# Design review: a minibinder against a gamma-glutamylcyclotransferase family protein

The target was a gamma-glutamylcyclotransferase family protein from Planctomycetia.

Target sequence: MASAITLLFVYGTLKRGGRNYPRIADQEFVAEVATAARYRVVDLGPYPGLIRDAVNGLAVHGELFAVDARGLAELDEFEDVPNLFVRDLVEIPGYESVWAYYTNVPAPAGARTGDRWPLAGGSGRDS

Starting binder sequence: QKFFTREEIKKNPEGYLKFLNETIEHLYKKYLKALGKGDSAAAKEFKEKIEYLIATMNLFKKYLKEKEEAEKSGKSSSQ

Predicted starting complex, target first:
Amino acid sequence: MASAITLLFVYGTLKRGGRNYPRIADQEFVAEVATAARYRVVDLGPYPGLIRDAVNGLAVHGELFAVDARGLAELDEFEDVPNLFVRDLVEIPGYESVWAYYTNVPAPAGARTGDRWPLAGGSGRDS
Amino acid sequence: QKFFTREEIKKNPEGYLKFLNETIEHLYKKYLKALGKGDSAAAKEFKEKIEYLIATMNLFKKYLKEKEEAEKSGKSSSQ
């Protein structure tokens, strides 16, 4: 019996080699990808977030996973959807209907942003 | 249902504060559940999320206090 498959773009601690990769390791890695230039990674301190920036955005680098319904439900629980994060579509050239976790709590004024996590200059340390 | 935008926060700062408090409480329950299951990695992640939200809430409370004081001292808009 086949379950529904969701393409999920991850850009932070869920990436291969990241501290939370074990939470997605039982799902299929598809590719290293980048978004359209309409987004930014935000450094929230202990972990990153994703925000939209349609005018001055960047191509955010990350990884694409094919995730089944059970895995997605577990990841949503871990990311505390829909309170801490919201899962919504993200534009990835070459793929359709890709989802990503966006921060739901606005970043503090002056929070650093960039096109990948960890950001250049050594922020976003594991703790 | 719907996440807060900066405009919604401006219109309803007390609602945002309530949301932050409720999310912290909700995450604390997840933290305790993770500890009870022996999932120390998850517990650590929830603890970090809680700490971030507490810091966020404290900064927001400071902003509200400063805004209220500025409004009382001569730029009060509503009467």

All structures and effects on binding described here were computed, and none was measured.

## Helix 3 and the binder's N-terminal loop

The first mutant changed Lys44 to Met and Glu45 to Phe in the binder's helix 3, and was far less likely to bind, by the model. Lys44 had made no lasting contact, but Glu45 had formed a salt bridge with target Arg19 and a hydrogen bond with Asn20, while resting against Phe78. The mutant could not be placed reliably on the target. Loss of the carboxylate seemed the likelier cause, although the two mutations were not separated.

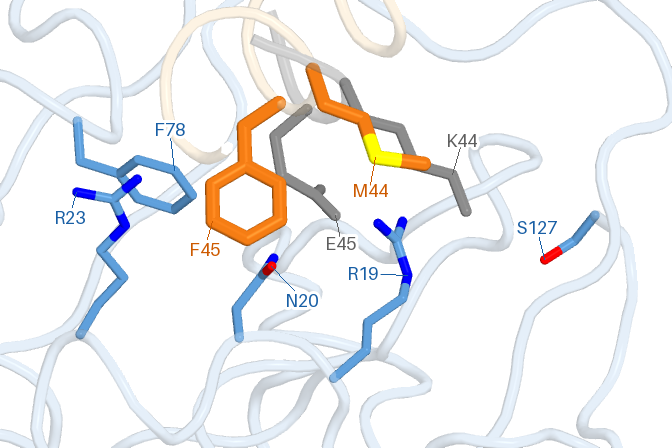
Glu45 to Phe and Lys44 to Met near target Arg19, Asn20 and Phe78, with old side chains in gray, new ones in orange and target residues in blue. Only one of the repeated predictions is pictured each time, with dashes for its possible hydrogen bonds; the text counts only contacts that most of the models share.

Phe3 to Ser in the N-terminal loop, together with Thr56 to Arg in helix 3, was predicted to improve binding. Ser3 gave up the ring's packing against target Val86 and Asn104. Thr56 had only grazed target Val105, whereas Arg56 hydrogen-bonded to the backbone of Pro106 and lay against Pro108. The longer reach of arginine plausibly outweighed the lost packing, and this mutant became the working design.

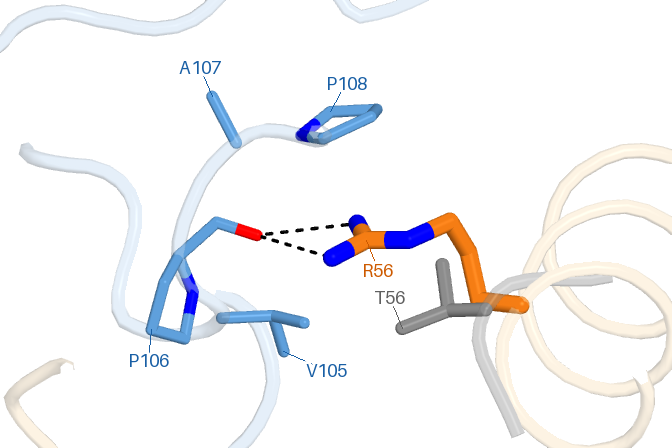
Thr56 to Arg beside target Val105, Pro106, Ala107 and Pro108.

## Helix 2 and the contacts flanking it

His26 to Ser, alone in helix 2, was far inferior by the score. In the working design, His26 had hydrogen-bonded to target Asn83. The shorter serine found no steady partner, and the binder took up a different pose, so histidine stayed.

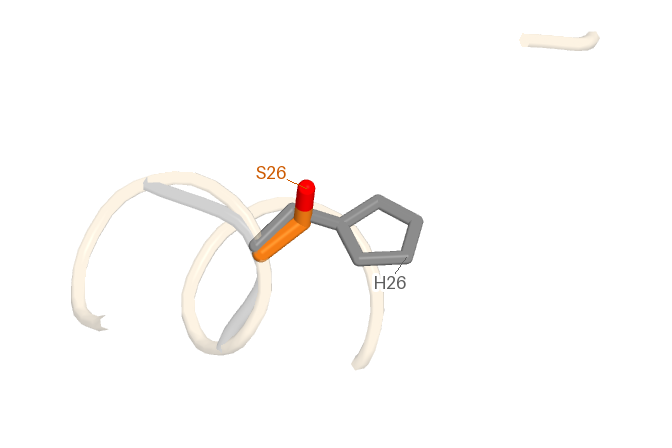
His26 to Ser, with the old binder laid onto the new pose and no target residue near enough to draw.

The next mutant combined Phe4 to Gly, Leu27 to His, Asp39 to Trp and Arg56 to Ile, and was expected to be a much weaker binder. Phe4 had been marginal to the interface, but Leu27 had packed against target Asp80, and the binder's loop residue Asp39 had paired with target Arg23. Isoleucine also could not supply the hydrogen bond made by the Arg56 side chain. No dependable pose emerged, and no single mutation could be blamed.

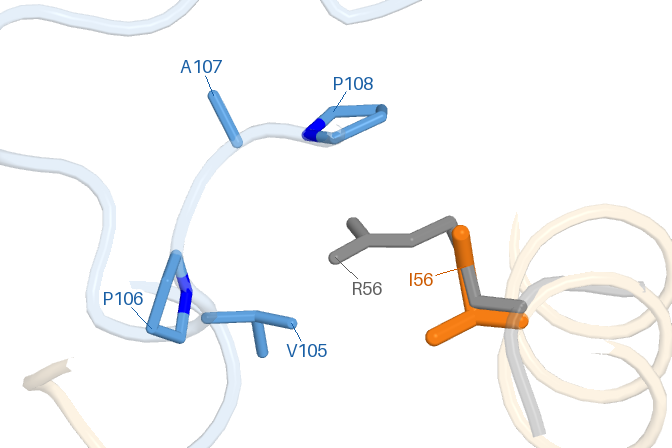
Arg56 to Ile near target Val105 to Pro108, with the mutant laid onto the earlier pose.

Changing only Thr23 to Ile in helix 2 was predicted to be helpful. Threonine had packed against target Asn83, and isoleucine reached Leu84 as well, suggesting that a larger, nonpolar side chain suited this spot. Elsewhere, binder Ser3 gained a hydrogen bond to the backbone of target Asn104, while some packing was lost, including that of binder Leu53 on target Leu84. Ile23 was carried forward.

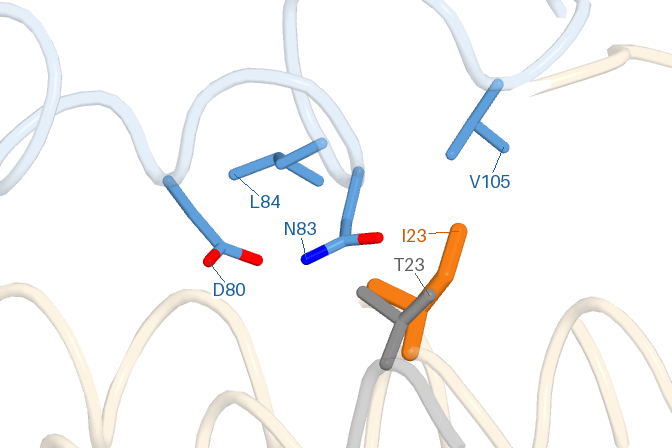
Thr23 to Ile among target Asp80, Asn83, Leu84 and Val105.

Leu27 to Phe, Glu45 to Ala, Phe46 to Val and Arg56 to Phe were together predicted to impair binding severely. They removed the binder's polar links from position 45 to target Arg19 and Asn20, and from position 56 to target Pro106. They also resized the side chains that had packed against target Asp80 and Phe78. With no trustworthy model of the complex, the individual effects remained unresolved.

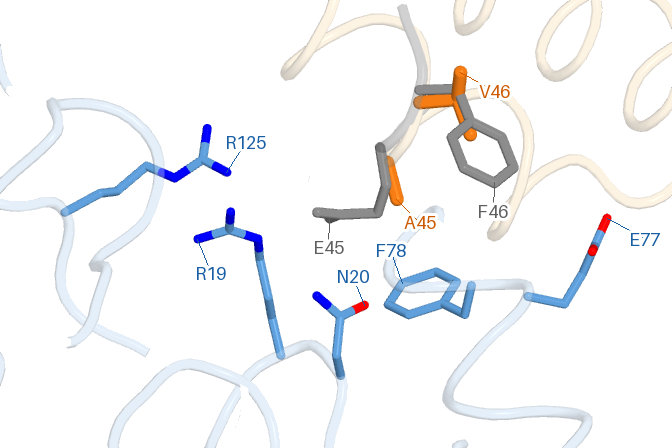
Glu45 to Ala and Phe46 to Val near target Arg19, Asn20 and Phe78, with the mutant laid onto the earlier pose.

His26 to Ser was then paired with Glu45 to Asp, giving a mutant that was superior by the score and became the working design. Where histidine had contacted target Asn83, Ser26 now hydrogen-bonded to both Asp80 and Asn83. Binder Asp45 kept the salt bridge to target Arg19 and the hydrogen bond to Asn20, with less packing. Since the same serine had fared badly before, its value apparently depended on context, perhaps on the nearby Ile23, on Asp45, or on both.

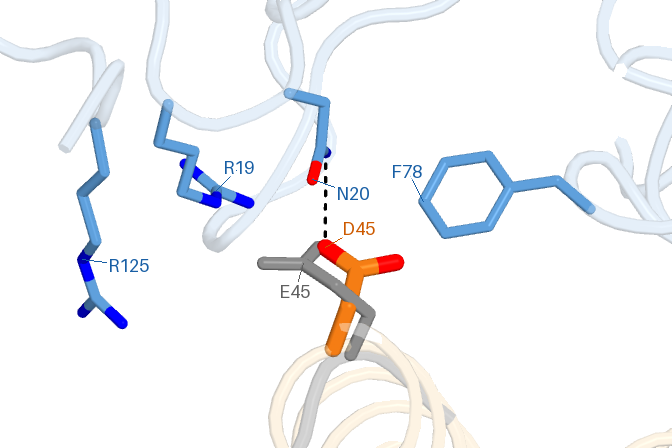
Glu45 to Asp beside target Arg19, Asn20, Phe78 and Arg125.

## The target surface around Pro82 and Asn104

Gln1 to Thr with Phe4 to Tyr, both in the N-terminal loop, was predicted to be harmless but brought no clear gain. Thr1 stayed against target Pro82 without glutamine's hydrogen bond to Asn83, and either ring at position 4 only brushed target Pro106. These side chains seemed to matter little, and the working design was left unchanged.

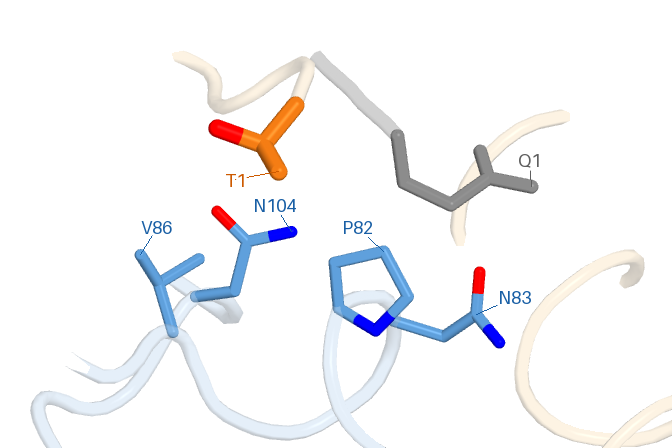
Gln1 to Thr near target Pro82, Asn83, Val86 and Asn104.

In helix 2, Phe19 to Lys and Leu20 to Phe made the design far less likely to bind, by the model. Phe20 gained packing against target Val105, but Lys19 hardly reached target Asn104, where the original ring had rested. Binder Ser3 lost its hydrogen bond to target Asn104, and binder Leu53 came away from target Val105. The new charge, crowding by the new ring, or both may have unsettled this patch.

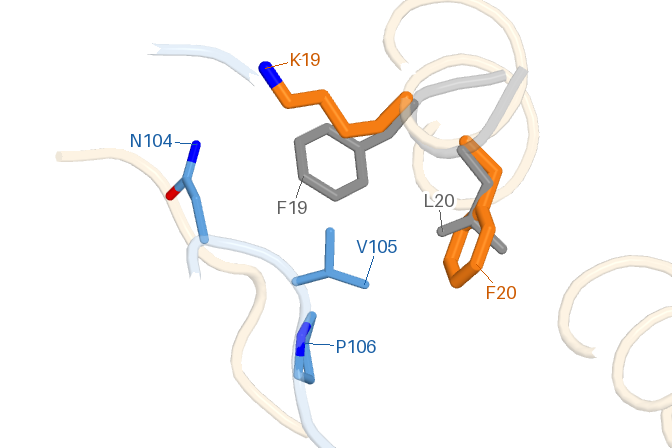
Phe19 to Lys and Leu20 to Phe facing target Asn104, Val105 and Pro106.

## The target surface around Tyr47, Phe78 and Leu84

A mutant carrying Leu20 to Lys, Asp45 to Ala, Lys49 to Arg and Leu53 to Gly was far inferior by the score. It lacked the acid that had engaged target Arg19 and both leucines near target Val105, and it altered the residue lying on target Tyr47 and Leu84. Glycine may also have destabilized helix 3. The model settled on no convincing pose, leaving these explanations tentative.

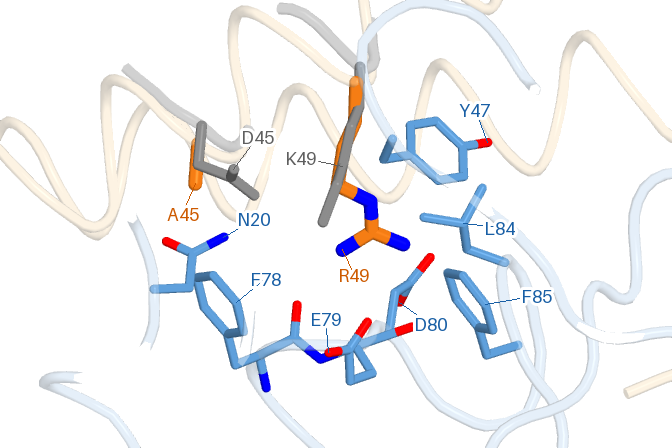
Lys49 to Arg and Asp45 to Ala near target Asn20, Tyr47, Phe78 and Leu84, with the mutant laid onto the earlier pose.

Phe46 to Tyr with Lys49 to Met, both in helix 3, was predicted to be harmful. Phe46 had packed against target Phe78, whereas Tyr46 hydrogen-bonded to its backbone. Met49 kept lysine's contacts with target Tyr47 and Leu84 and added Pro46. However, binder Asp45 lost its packing on target Phe78, as did binder Tyr52 on target Tyr47. The new contacts possibly failed to repay the poorer fit against these two rings.

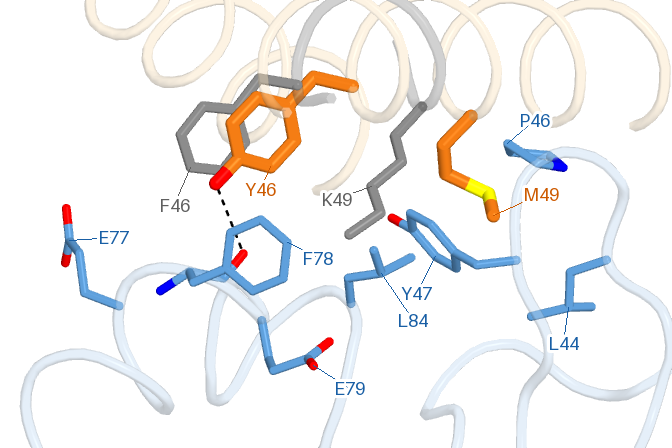
Lys49 to Met and Phe46 to Tyr among target Pro46, Tyr47, Phe78 and Leu84.

With Phe4 to Tyr and Leu27 to Lys, the design was expected to be a much weaker binder. Leu27 had lain against target Asp80 and Leu84, and the mutant had no well-defined placement. Because Tyr4 had been tolerated earlier, suspicion fell on Lys27. Despite the nearby target acid, this position seemed to need nonpolar packing more than a positive charge.

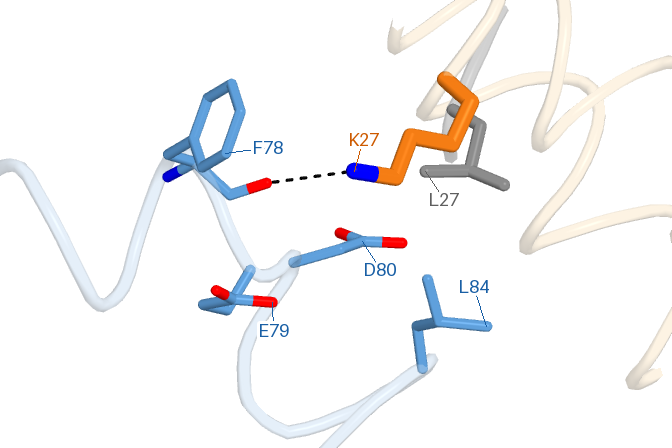
Leu27 to Lys near target Phe78, Glu79, Asp80 and Leu84.

The combination of Asp39 to Phe and Lys49 to Arg was predicted to impair binding. Arg49 retained the packing on target Tyr47 and Leu84, adding a salt bridge to Glu79 and both packing and a backbone hydrogen bond at Phe78. Phe39, however, made no stable contact where aspartate had paired with target Arg23, and binder Tyr52 lost its hydrogen bond to target Leu44. These losses may have outweighed the gains, although arginine was never tested alone.

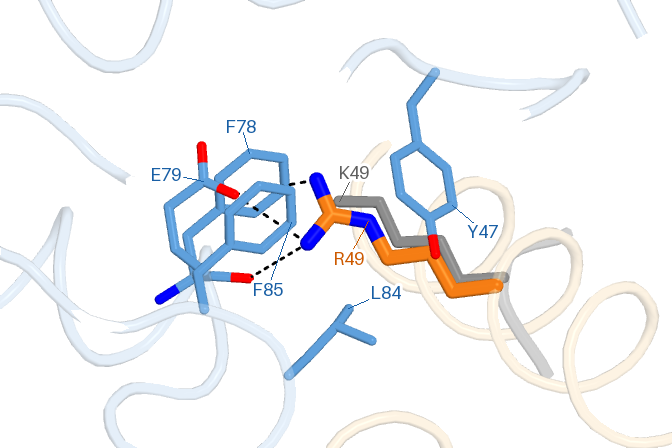
Lys49 to Arg among target Tyr47, Phe78, Glu79 and Leu84.

## Helix 3 against target Leu44 and Pro46

The single mutation Tyr52 to Glu was predicted to be very harmful. Tyrosine had packed against target Leu44, Pro46 and Tyr47 and hydrogen-bonded to the Leu44 backbone. Glutamate held none of these contacts, and the pose changed. A charged, non-aromatic side chain was probably a poor match for this largely nonpolar patch.

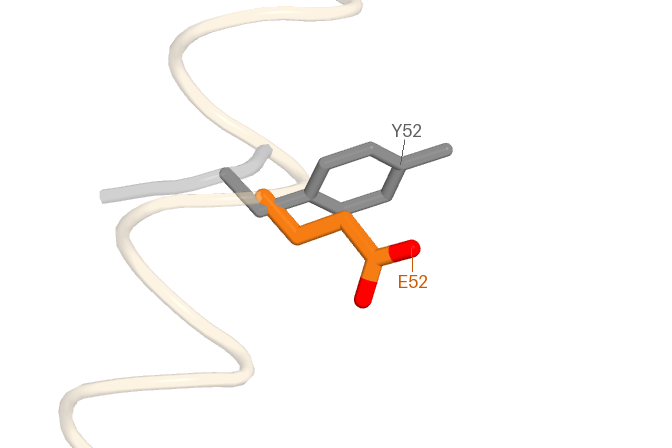
Tyr52 to Glu, with the old binder laid onto the new pose and no target residue near enough to draw.

Lys49 to Phe with Tyr52 to Ile left the design much less likely to bind, by the model. Phe49 spread across target Leu44, Pro46, Tyr47 and Leu84, but Ile52 reached only Pro46, and binder Asp45 lost its hydrogen bond to target Asn20. Hydrophobicity alone seemed insufficient here: the shape of tyrosine may have mattered, or the new ring may have displaced its neighbors.

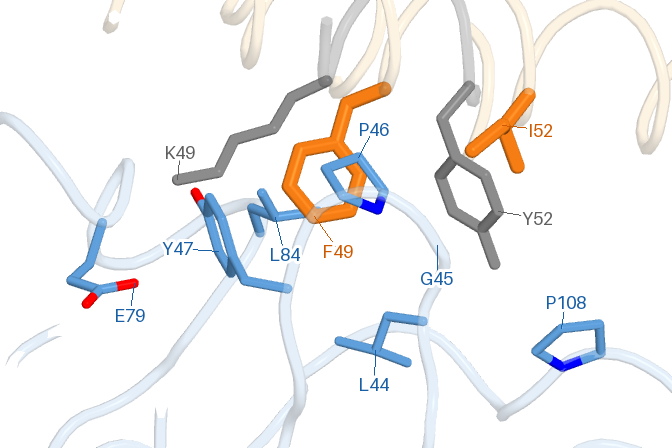
Lys49 to Phe and Tyr52 to Ile facing target Leu44, Pro46, Tyr47 and Leu84.

Tyr16 to Phe and Lys18 to Glu in helix 2, with Asp45 to Glu and Glu48 to Met in helix 3, gave a mutant expected to be a stronger binder. Glu48 had only skimmed target Arg19 and Pro46, whereas Met48 packed against both. Glu45 kept the contacts of aspartate, Phe16 touched target Pro106 less than tyrosine had, and position 18 remained without a steady partner. The hydrogen bond to target Asn104 passed from binder Ser3 to the backbone of Lys2. Methionine's flexible, nonpolar chain offered a plausible explanation, but its effect was not isolated. All four mutations were kept.

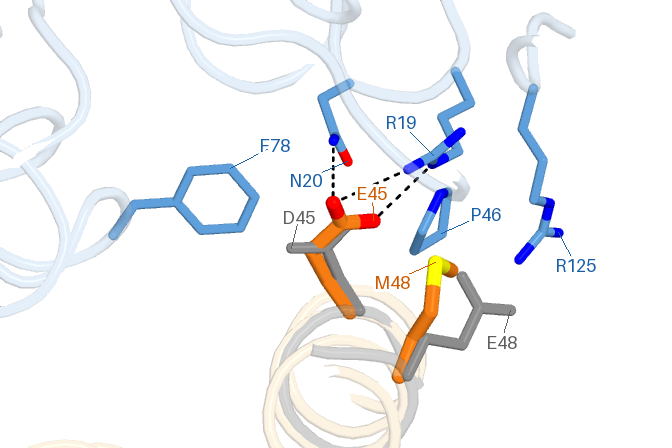
Asp45 to Glu and Glu48 to Met beside target Arg19, Asn20, Pro46 and Phe78.

## The whole interface

That last mutant was the best design overall, far superior to the start by the score, and its interface was predicted with confidence. It differed from the start at Ser3, Phe16, Glu18, Ile23, Ser26, Met48 and Arg56.

Final binder sequence: QKSFTREEIKKNPEGFLEFLNEIIESLYKKYLKALGKGDSAAAKEFKMKIEYLIARMNLFKKYLKEKEEAEKSGKSSSQ

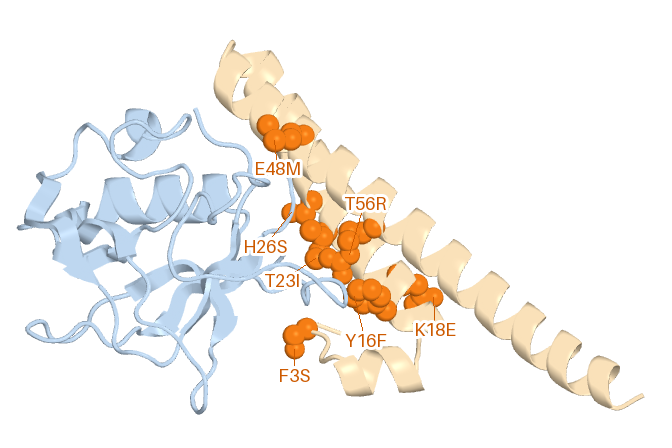
The final complex, with the target in pale blue, the binder in pale orange and side chains that differ from the start as orange spheres.

On binder helix 3, the predictions favored an acid at position 45, either Glu or Asp, for target Arg19 and Asn20, and Tyr52 for target Leu44, Pro46 and Tyr47. Combined mutations also pointed to Phe46 against target Phe78, Met48 against target Arg19 and Pro46, Lys49 across target Tyr47 and Leu84, and Arg56 at the backbone of target Pro106.

On helix 2, they favored nonpolar Ile23 and Leu27 around target Asp80, Asn83 and Leu84, and Phe19 against target Asn104 and Val105. Position 26 suited a hydrogen-bonding side chain, with serine succeeding only in designs containing Ile23. Binder Lys30 and Lys33, never mutated, paired with target Glu77, while binder Asp39 paired with target Arg23.

The predictions argued against mutants that removed the acid at binder position 39 or 45, or put a charge at 19, 27 or 52, although of these only the change at 52 was tested alone. They also gave no support to adding contacts at position 49 at the expense of established ones elsewhere.